Reviewing minibinder variants against a TfoX N-terminal domain-containing protein

The target is a TfoX N-terminal domain-containing protein from Actinomycetes: MAYDEDLAGRVRESLGGVPDVTEKRMFGGLAFLVGGAMAVAVSGSGGLMVRCAPAVADQLVERDGVARMVMQGRELAGWVLVDPAVLHDEPGMDEYVAAGLAAARAA

The starting binder is: SNGLPNRYQVTLTEKADSPGKPMRPVGMDVERDEDDPDKYDVTLMFEAKDKKAENQIREINLGLIKEKDLRKAIEDALEDWPNVEIEIEPVPN

Here is the predicted structure of the unmutated complex.
């Protein structure tokens, strides 16, 4: 199984009405691009990757279930990884998707 | 049966800094294509060296590349970073 299809469905719903959203297989999972820039991705390893400015990432990683994204032993600046356990609430999901959307639009 | 791996892990190791380059390579995504099982969708990821840069992340899609051509395509994409060592390993399904 490549990625959490239920989580992907919830992300897709949260992006409902946003123009220029495309989906692409990446990271062993499913990336959501807005205007051609990656905003969020459902990781094949589990969790939601969320694009954000480094200052925003510094704030978000203080929350339970949010960590800096690491790729190949290296922190990937501009991304955080959100544990699915903290995404059960609708406001939580929508907040993180909105953060990724804002970052992708500023890119 | 015996198919190609669905993903490759690509490890990029900088042996020395690349002066004059505002970005550095930090990773690659190599995913087997859903429609053409002999090819991989390859994306190269860069990060800004300057923490104050407006764009901290840049993605470059290299397109669909045959499994046998992965190393050459990756080496070509990184020709301006000659101090980066490239290791390519299959990810167990």
């Amino acid at each position: 199984m490549a990625y959490d299809e239920d989580l992907a469905g919830r992300v897709r719903e949260s992006l409902g009405g946003v123009p220029d959203v495309t989906e692409k297989r990446m990271f062993g999972g499913l990336a959501f691009l807005v205007g051609g820039a990656m905003a969020v991705a459902v990781s094949g390893s589990g969790g939601l990757m969320v694009r954000c400015a480094p200052a925003v990432a510094d704030q978000l990683v203080e929350r339970d279930g949010v960590a800096r994204m690491v790729m190949q032993g290296r922190e990937l600046a501009g991304w955080v990884l959100v544990d699915p356990a903290v995404l059960h609430d609708e406001p939580g999901m929508d907040e993180y998707v909105a953060a990724g959307l804002a970052a992708a639009r500023a890119a | 049966s015996n198919g190609l791996p669905n993903r490759y892990q690509v490890t990029l190791t900088e042996k020395a800094d690349s002066p004059g380059k505002p970005m550095r390579p930090v990773g690659m995504d190599v995913e087997r294509d859903e429609d053409d099982p002999d090819k991989y969708d390859v994306t190269l990821m860069f990060e800004a060296k300057d923490k104050k840069a407006e764009n901290q992340i840049r993605e470059i899609n290299l397109g669909l590349i045959k499994e046998k051509d992965l190393r050459k395509a990756i080496e070509d994409a990184l020709e301006d970073w000659p101090n980066v060592e490239i290791e390519i390993e299959p990810v167990p399904n």

All structures and outcomes here are computed predictions, untested by experiment.

Round 1 makes E47W in the binder's third strand, and predicted binding is preserved. Glu47 only grazes target Glu75 and Ala77, whereas tryptophan lies against target Phe27, Met71 and Leu76. An aromatic ring suits that nonpolar patch, but the binder also docks differently, with no net gain. The starting sequence remains the working design.

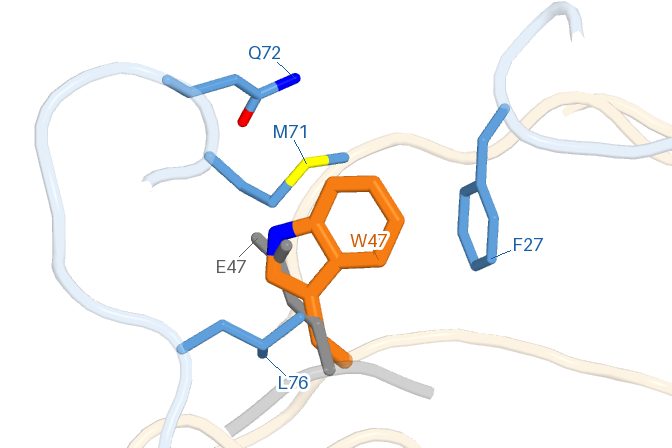
E47W near target Phe27, Met71, Gln72 and Leu76, with the old binder overlaid on the new pose (old side chain gray, new orange, target blue). Dashes in these pictures mark polar contacts in a single prediction; only those that persist from model to model count as bonds in the text.

Round 2 tries V26M in the second strand, which does not appreciably alter the modelled association. Valine skirts target Met71, Gln72, Arg74 and Leu76, and the longer methionine settles against Leu76. Other contacts come and go, apparently without overall benefit, so valine stays.

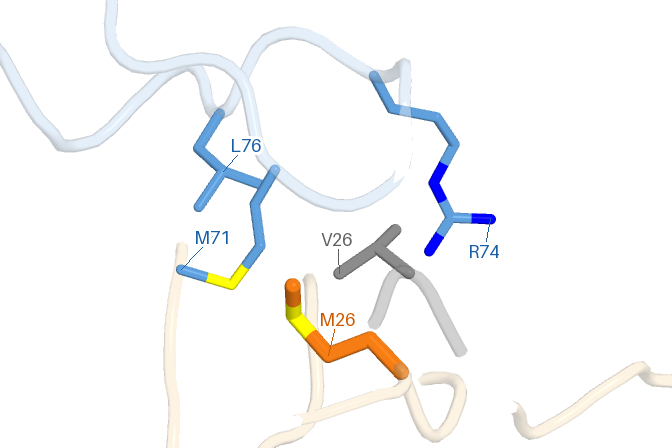
V26M beside target Met71, Arg74 and Leu76.

Round 3 places D29S in the same strand, and the computed result is tighter binding. Aspartate rests on target Met26 and hydrogen-bonds to the backbone of target Phe27, while serine here only brushes target Arg25 and Met26. These contacts do not explain the gain, though a small neutral group may be cheaper than a charge to draw out of water. D29S is kept.

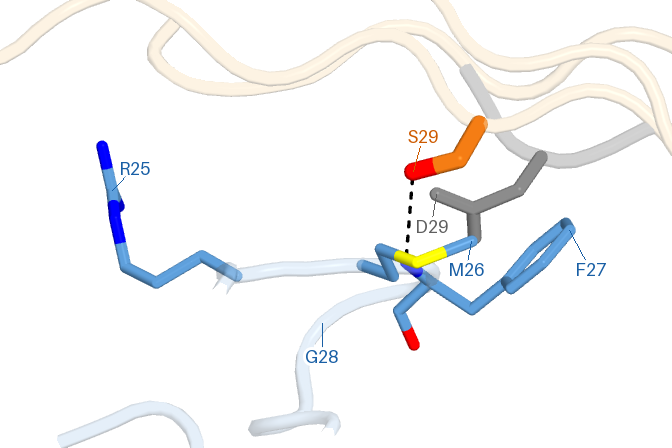
D29S beside target Arg25, Met26, Phe27 and Gly28.

When round 4 applies I57T in the fourth strand, binding is expected to strengthen greatly. Isoleucine makes a backbone hydrogen bond to target Arg51 and leans on target Gly78 and Trp79. Threonine keeps that bond, adds hydrogen bonds to Arg51 and Trp79, and touches target Leu76. Its hydroxyl probably satisfies polar groups that a hydrocarbon cannot, while its branched shape still suits a strand. I57T is carried forward.

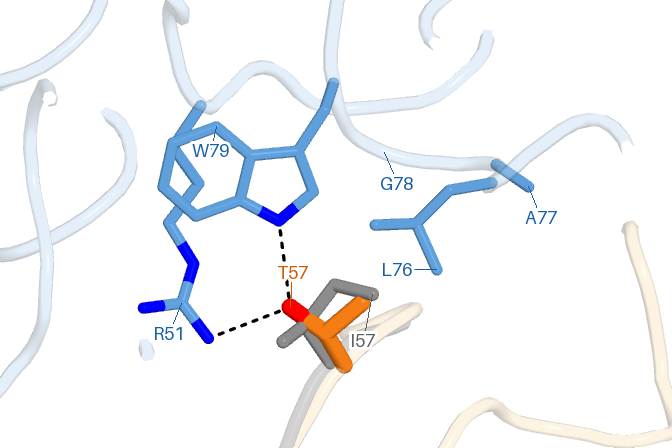
I57T among target Arg51, Leu76, Gly78 and Trp79.

In round 5, T57W shifts predicted binding sharply for the worse. Tryptophan retains the backbone bond and presses against target Arg51, Leu76 and Trp79, but loses threonine's additional hydrogen bonds. Binder Val10 also loses its backbone bond to target Gln72. Bulk seems a poor substitute for a well-placed hydroxyl, and Thr57 stays.

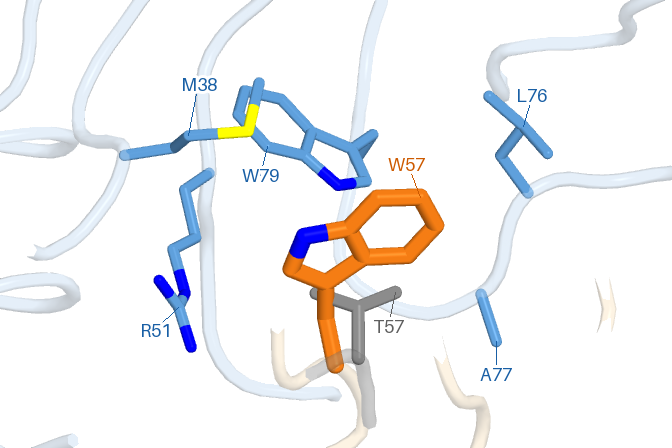
T57W among target Met38, Arg51, Leu76 and Trp79.

Round 6 tests V10L in the first strand, and its computed effect on binding is strongly negative. Both residues form the backbone hydrogen bond to target Gln72. Elsewhere, however, binder Val26 leaves target Leu76, and binder Arg32 loses its backbone bond to target Arg25. The larger leucine may disturb how the sheet sits against the target. It is dropped.

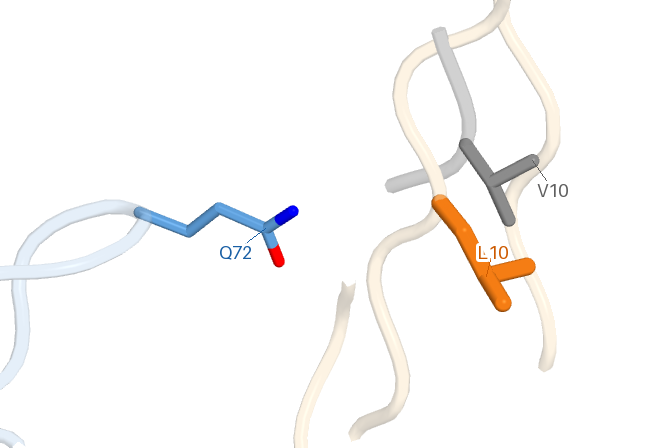
V10L beside target Gln72.

Under M28V, in round 7, predicted binding is improved. Either residue at this second-strand position makes only glancing contact with target Phe27, and binder Thr57 actually gives up a hydrogen bond to target Arg51 and its contact with target Leu76. The interface offers no clear explanation, but valine's preference for strands may steady the binder. M28V joins the working design.

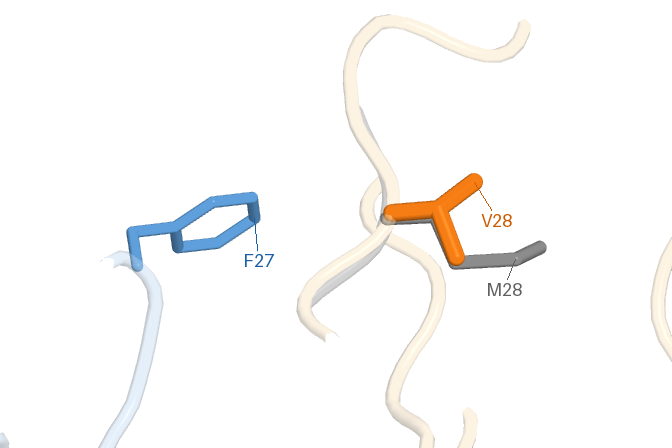
M28V beside target Phe27.

Relative to the working design, the loop mutation N55D in round 8 leaves the modelled association about the same. Asparagine hydrogen-bonds to target Arg51 and touches target Ala107, whereas aspartate finds no lasting partner. New contacts elsewhere, including binder Met45 against target Met38, may compensate. The mutation is not adopted.

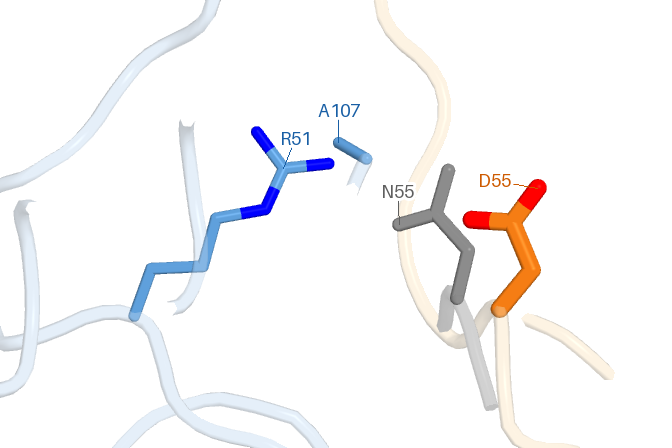
N55D near target Arg51 and Ala107.

Round 9 combines E31W and E59M, and the computed result is weaker binding. Glu31, in the second strand, forms a salt bridge with target Arg25 and hydrogen bonds to the target backbone at Phe27 and Gly28. Glu59, in the fourth, pairs with target Arg51 and bonds to the backbone of target Met38. The replacements offer only packing, tryptophan against target Ala2, Arg25 and Gly28, and methionine against target Met26 and Met38. The lost polar bonds probably matter, though neither mutation can be blamed alone. Both glutamates stay.

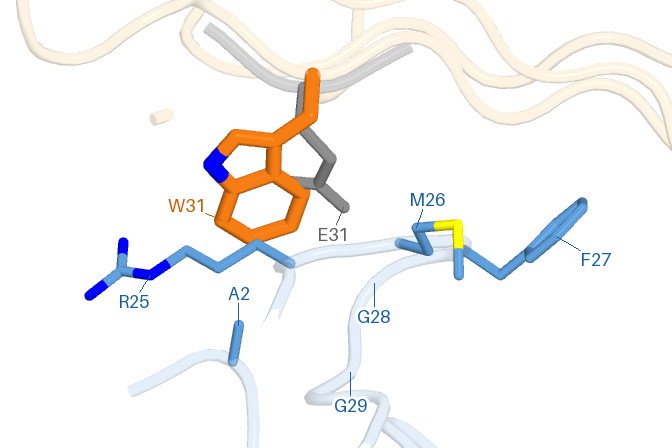
E31W near target Ala2, Arg25, Phe27 and Gly28.

When round 10 applies S29K, binding is expected to weaken severely. In the working design, Ser29 now nestles against target Met26 and Phe27 and hydrogen-bonds to the latter's backbone. With lysine, the binder cannot be placed reliably, so its contacts are unknown. A long positive side chain plausibly fits badly this close to target Lys24 and Arg25. Serine is retained.

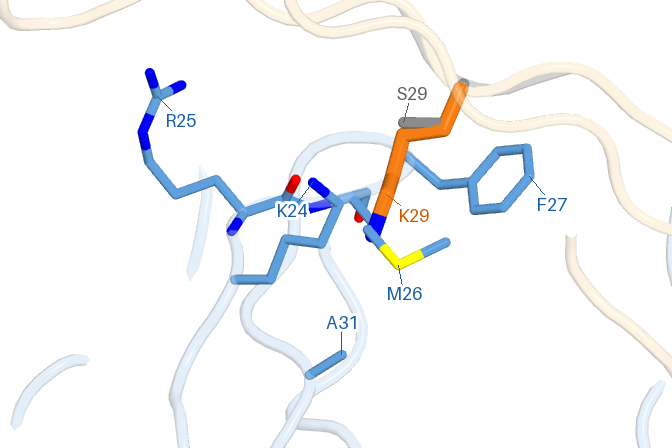
S29K overlaid on the earlier pose, near target Lys24, Arg25, Met26 and Phe27.

E47Y, placed in the working design in round 11, shifts predicted binding very unfavorably. Glu47 by now has a salt bridge with target Arg74, which tyrosine trades for contact with target Leu76. Binder Asn55 also lets go of target Arg51 and Ala107. Losing the charge pair may be the cost, since tryptophan was tolerated when that pair was absent, and in another pose. Glu47 stays.

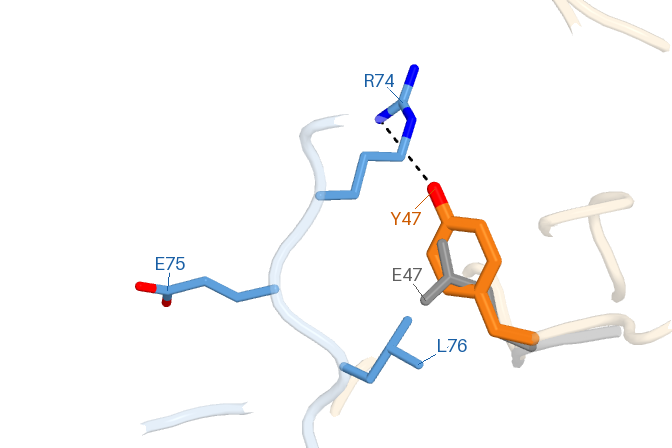
E47Y beside target Arg74, Glu75 and Leu76.

Round 12 puts G27F in the second strand, and its computed effect on binding is neutral. Glycine scarcely reaches the target, while the new ring contacts target Phe27, Met71, Gln72, Arg74 and Leu76. Losses elsewhere, including the backbone bond from binder Val10 to target Gln72, may cancel the added packing. Glycine remains.

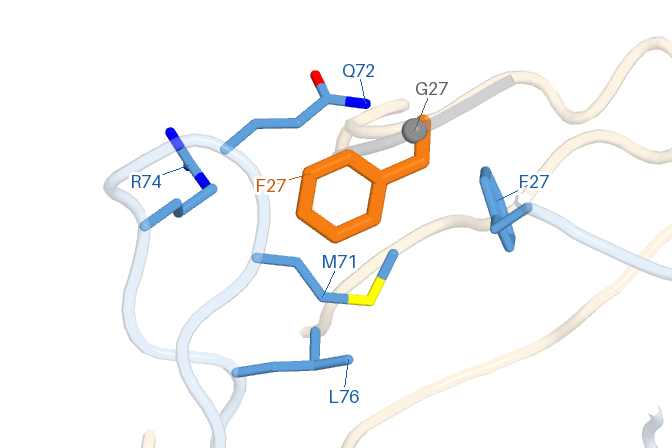
G27F among target Phe27, Met71, Gln72, Arg74 and Leu76.

Under G27S, in round 13, predicted binding is badly impaired. Serine meets target Phe27 and Met71, which glycine only skims, and binder Asn55 loses its hydrogen bond to target Arg51. Size alone cannot explain this, because phenylalanine is tolerated. More likely, a hydroxyl against nonpolar side chains sheds water without gaining a partner. G27S is set aside.

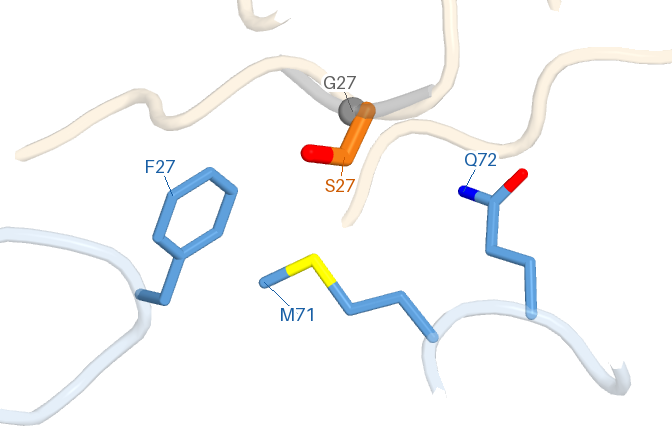
G27S beside target Phe27, Met71 and Gln72.

Round 14 reverses a loop charge with R7E, which does not appreciably alter the modelled association. Arginine lies along target Phe27 and Gly28, and glutamate instead hydrogen-bonds to the backbone of that glycine. The sign of the charge seems unimportant here, and Arg7 stays.

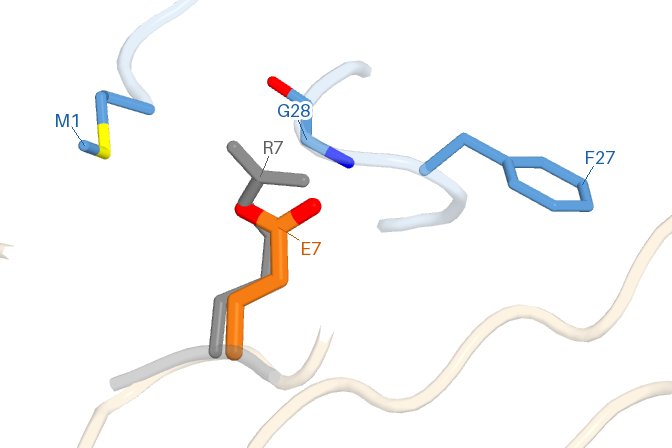
R7E near target Met1, Phe27 and Gly28.

Round 15 tries A53S, and computed binding is essentially unaltered. Alanine and serine both sit at the fringe of target Pro54, so a hydroxyl in this binder loop appears to have little to engage. Alanine is retained.

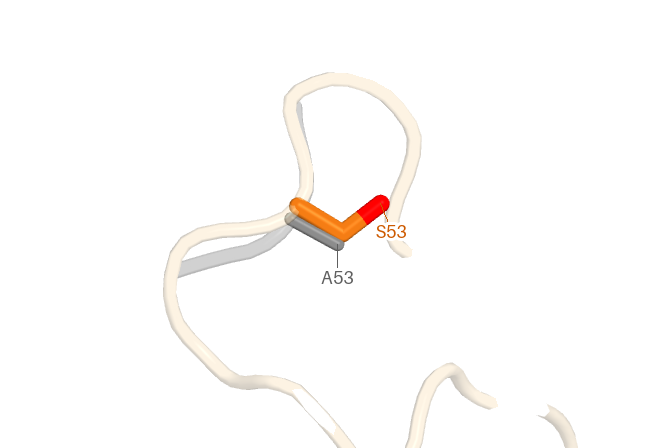
A53S, with no target residue close enough to be drawn.

When round 16 applies N55S and Q56P together, binding is expected to strengthen. Serine gives up asparagine's hydrogen bond to target Arg51, while proline covers target Pro54, Ala77 and Gly78, as glutamine did. Elsewhere, binder Asp41 meets target Lys24, binder Met45 meets target Met38, and binder Glu47 bonds to the backbone of target Ala77. Proline may stiffen the loop leading into the fourth strand, but neither mutation is tested alone. Both are kept.

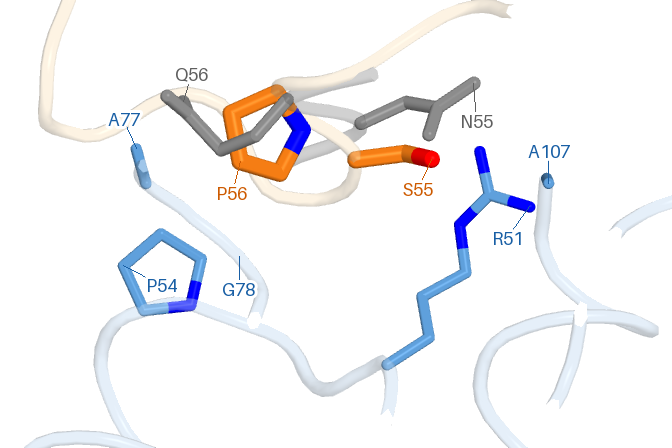
N55S and Q56P near target Arg51, Pro54, Ala77, Gly78 and Ala107.

In round 17, E59R shifts predicted binding steeply for the worse. Glutamate has a salt bridge to target Arg51 and a hydrogen bond to the backbone of target Met38, whereas the arginine variant yields no trustworthy docking. It probably turns attraction to Arg51 into repulsion. Glu59 stays.

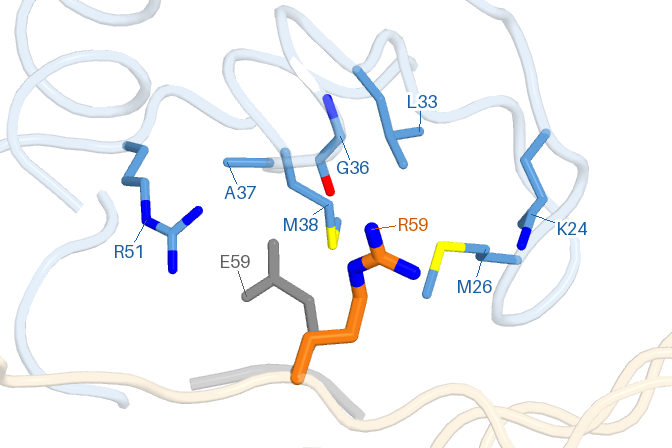
E59R overlaid on the earlier pose, near target Lys24, Met26, Met38 and Arg51.

The best design overall carries M28V, D29S, N55S, Q56P and I57T, and is predicted to bind far better than the start: SNGLPNRYQVTLTEKADSPGKPMRPVGVSVERDEDDPDKYDVTLMFEAKDKKAESPTREINLGLIKEKDLRKAIEDALEDWPNVEIEIEPVPN

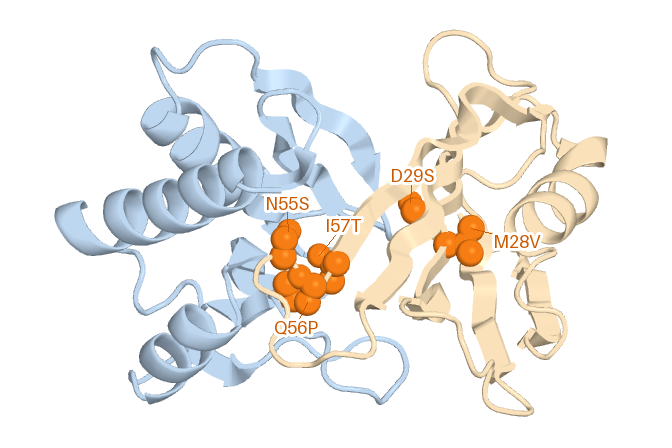
The final complex, with the target pale blue, the binder pale orange and the changed side chains as orange spheres.

The predictions favor a binder that meets target Arg51 and Trp79 with a compact hydroxyl-bearing residue at position 57, and pairs Arg51 with an acid at 59. Along the target stretch from Lys24 to Gly28, they favor a small neutral residue at binder position 29 and a glutamate at 31 to bond with the backbone. Binder Glu34 and Asp41 pair with target Arg25 and Lys24, and binder Thr43 and Met45 cover target Met26 and Met38, although those binder positions are never varied. The favored binder also keeps Val10, whose backbone bonds to target Gln72, along with Val28, Glu47 and the loop pair Ser55 and Pro56.

The predictions argue against positive charge at binder positions 29 and 59, bulk at 57, leucine at 10, serine at 27, tyrosine at 47, and replacing the acids at 31 and 59 together with nonpolar residues. No added aromatic ring improves predicted binding, so well-placed polar bonds appear to serve this target better than extra bulk.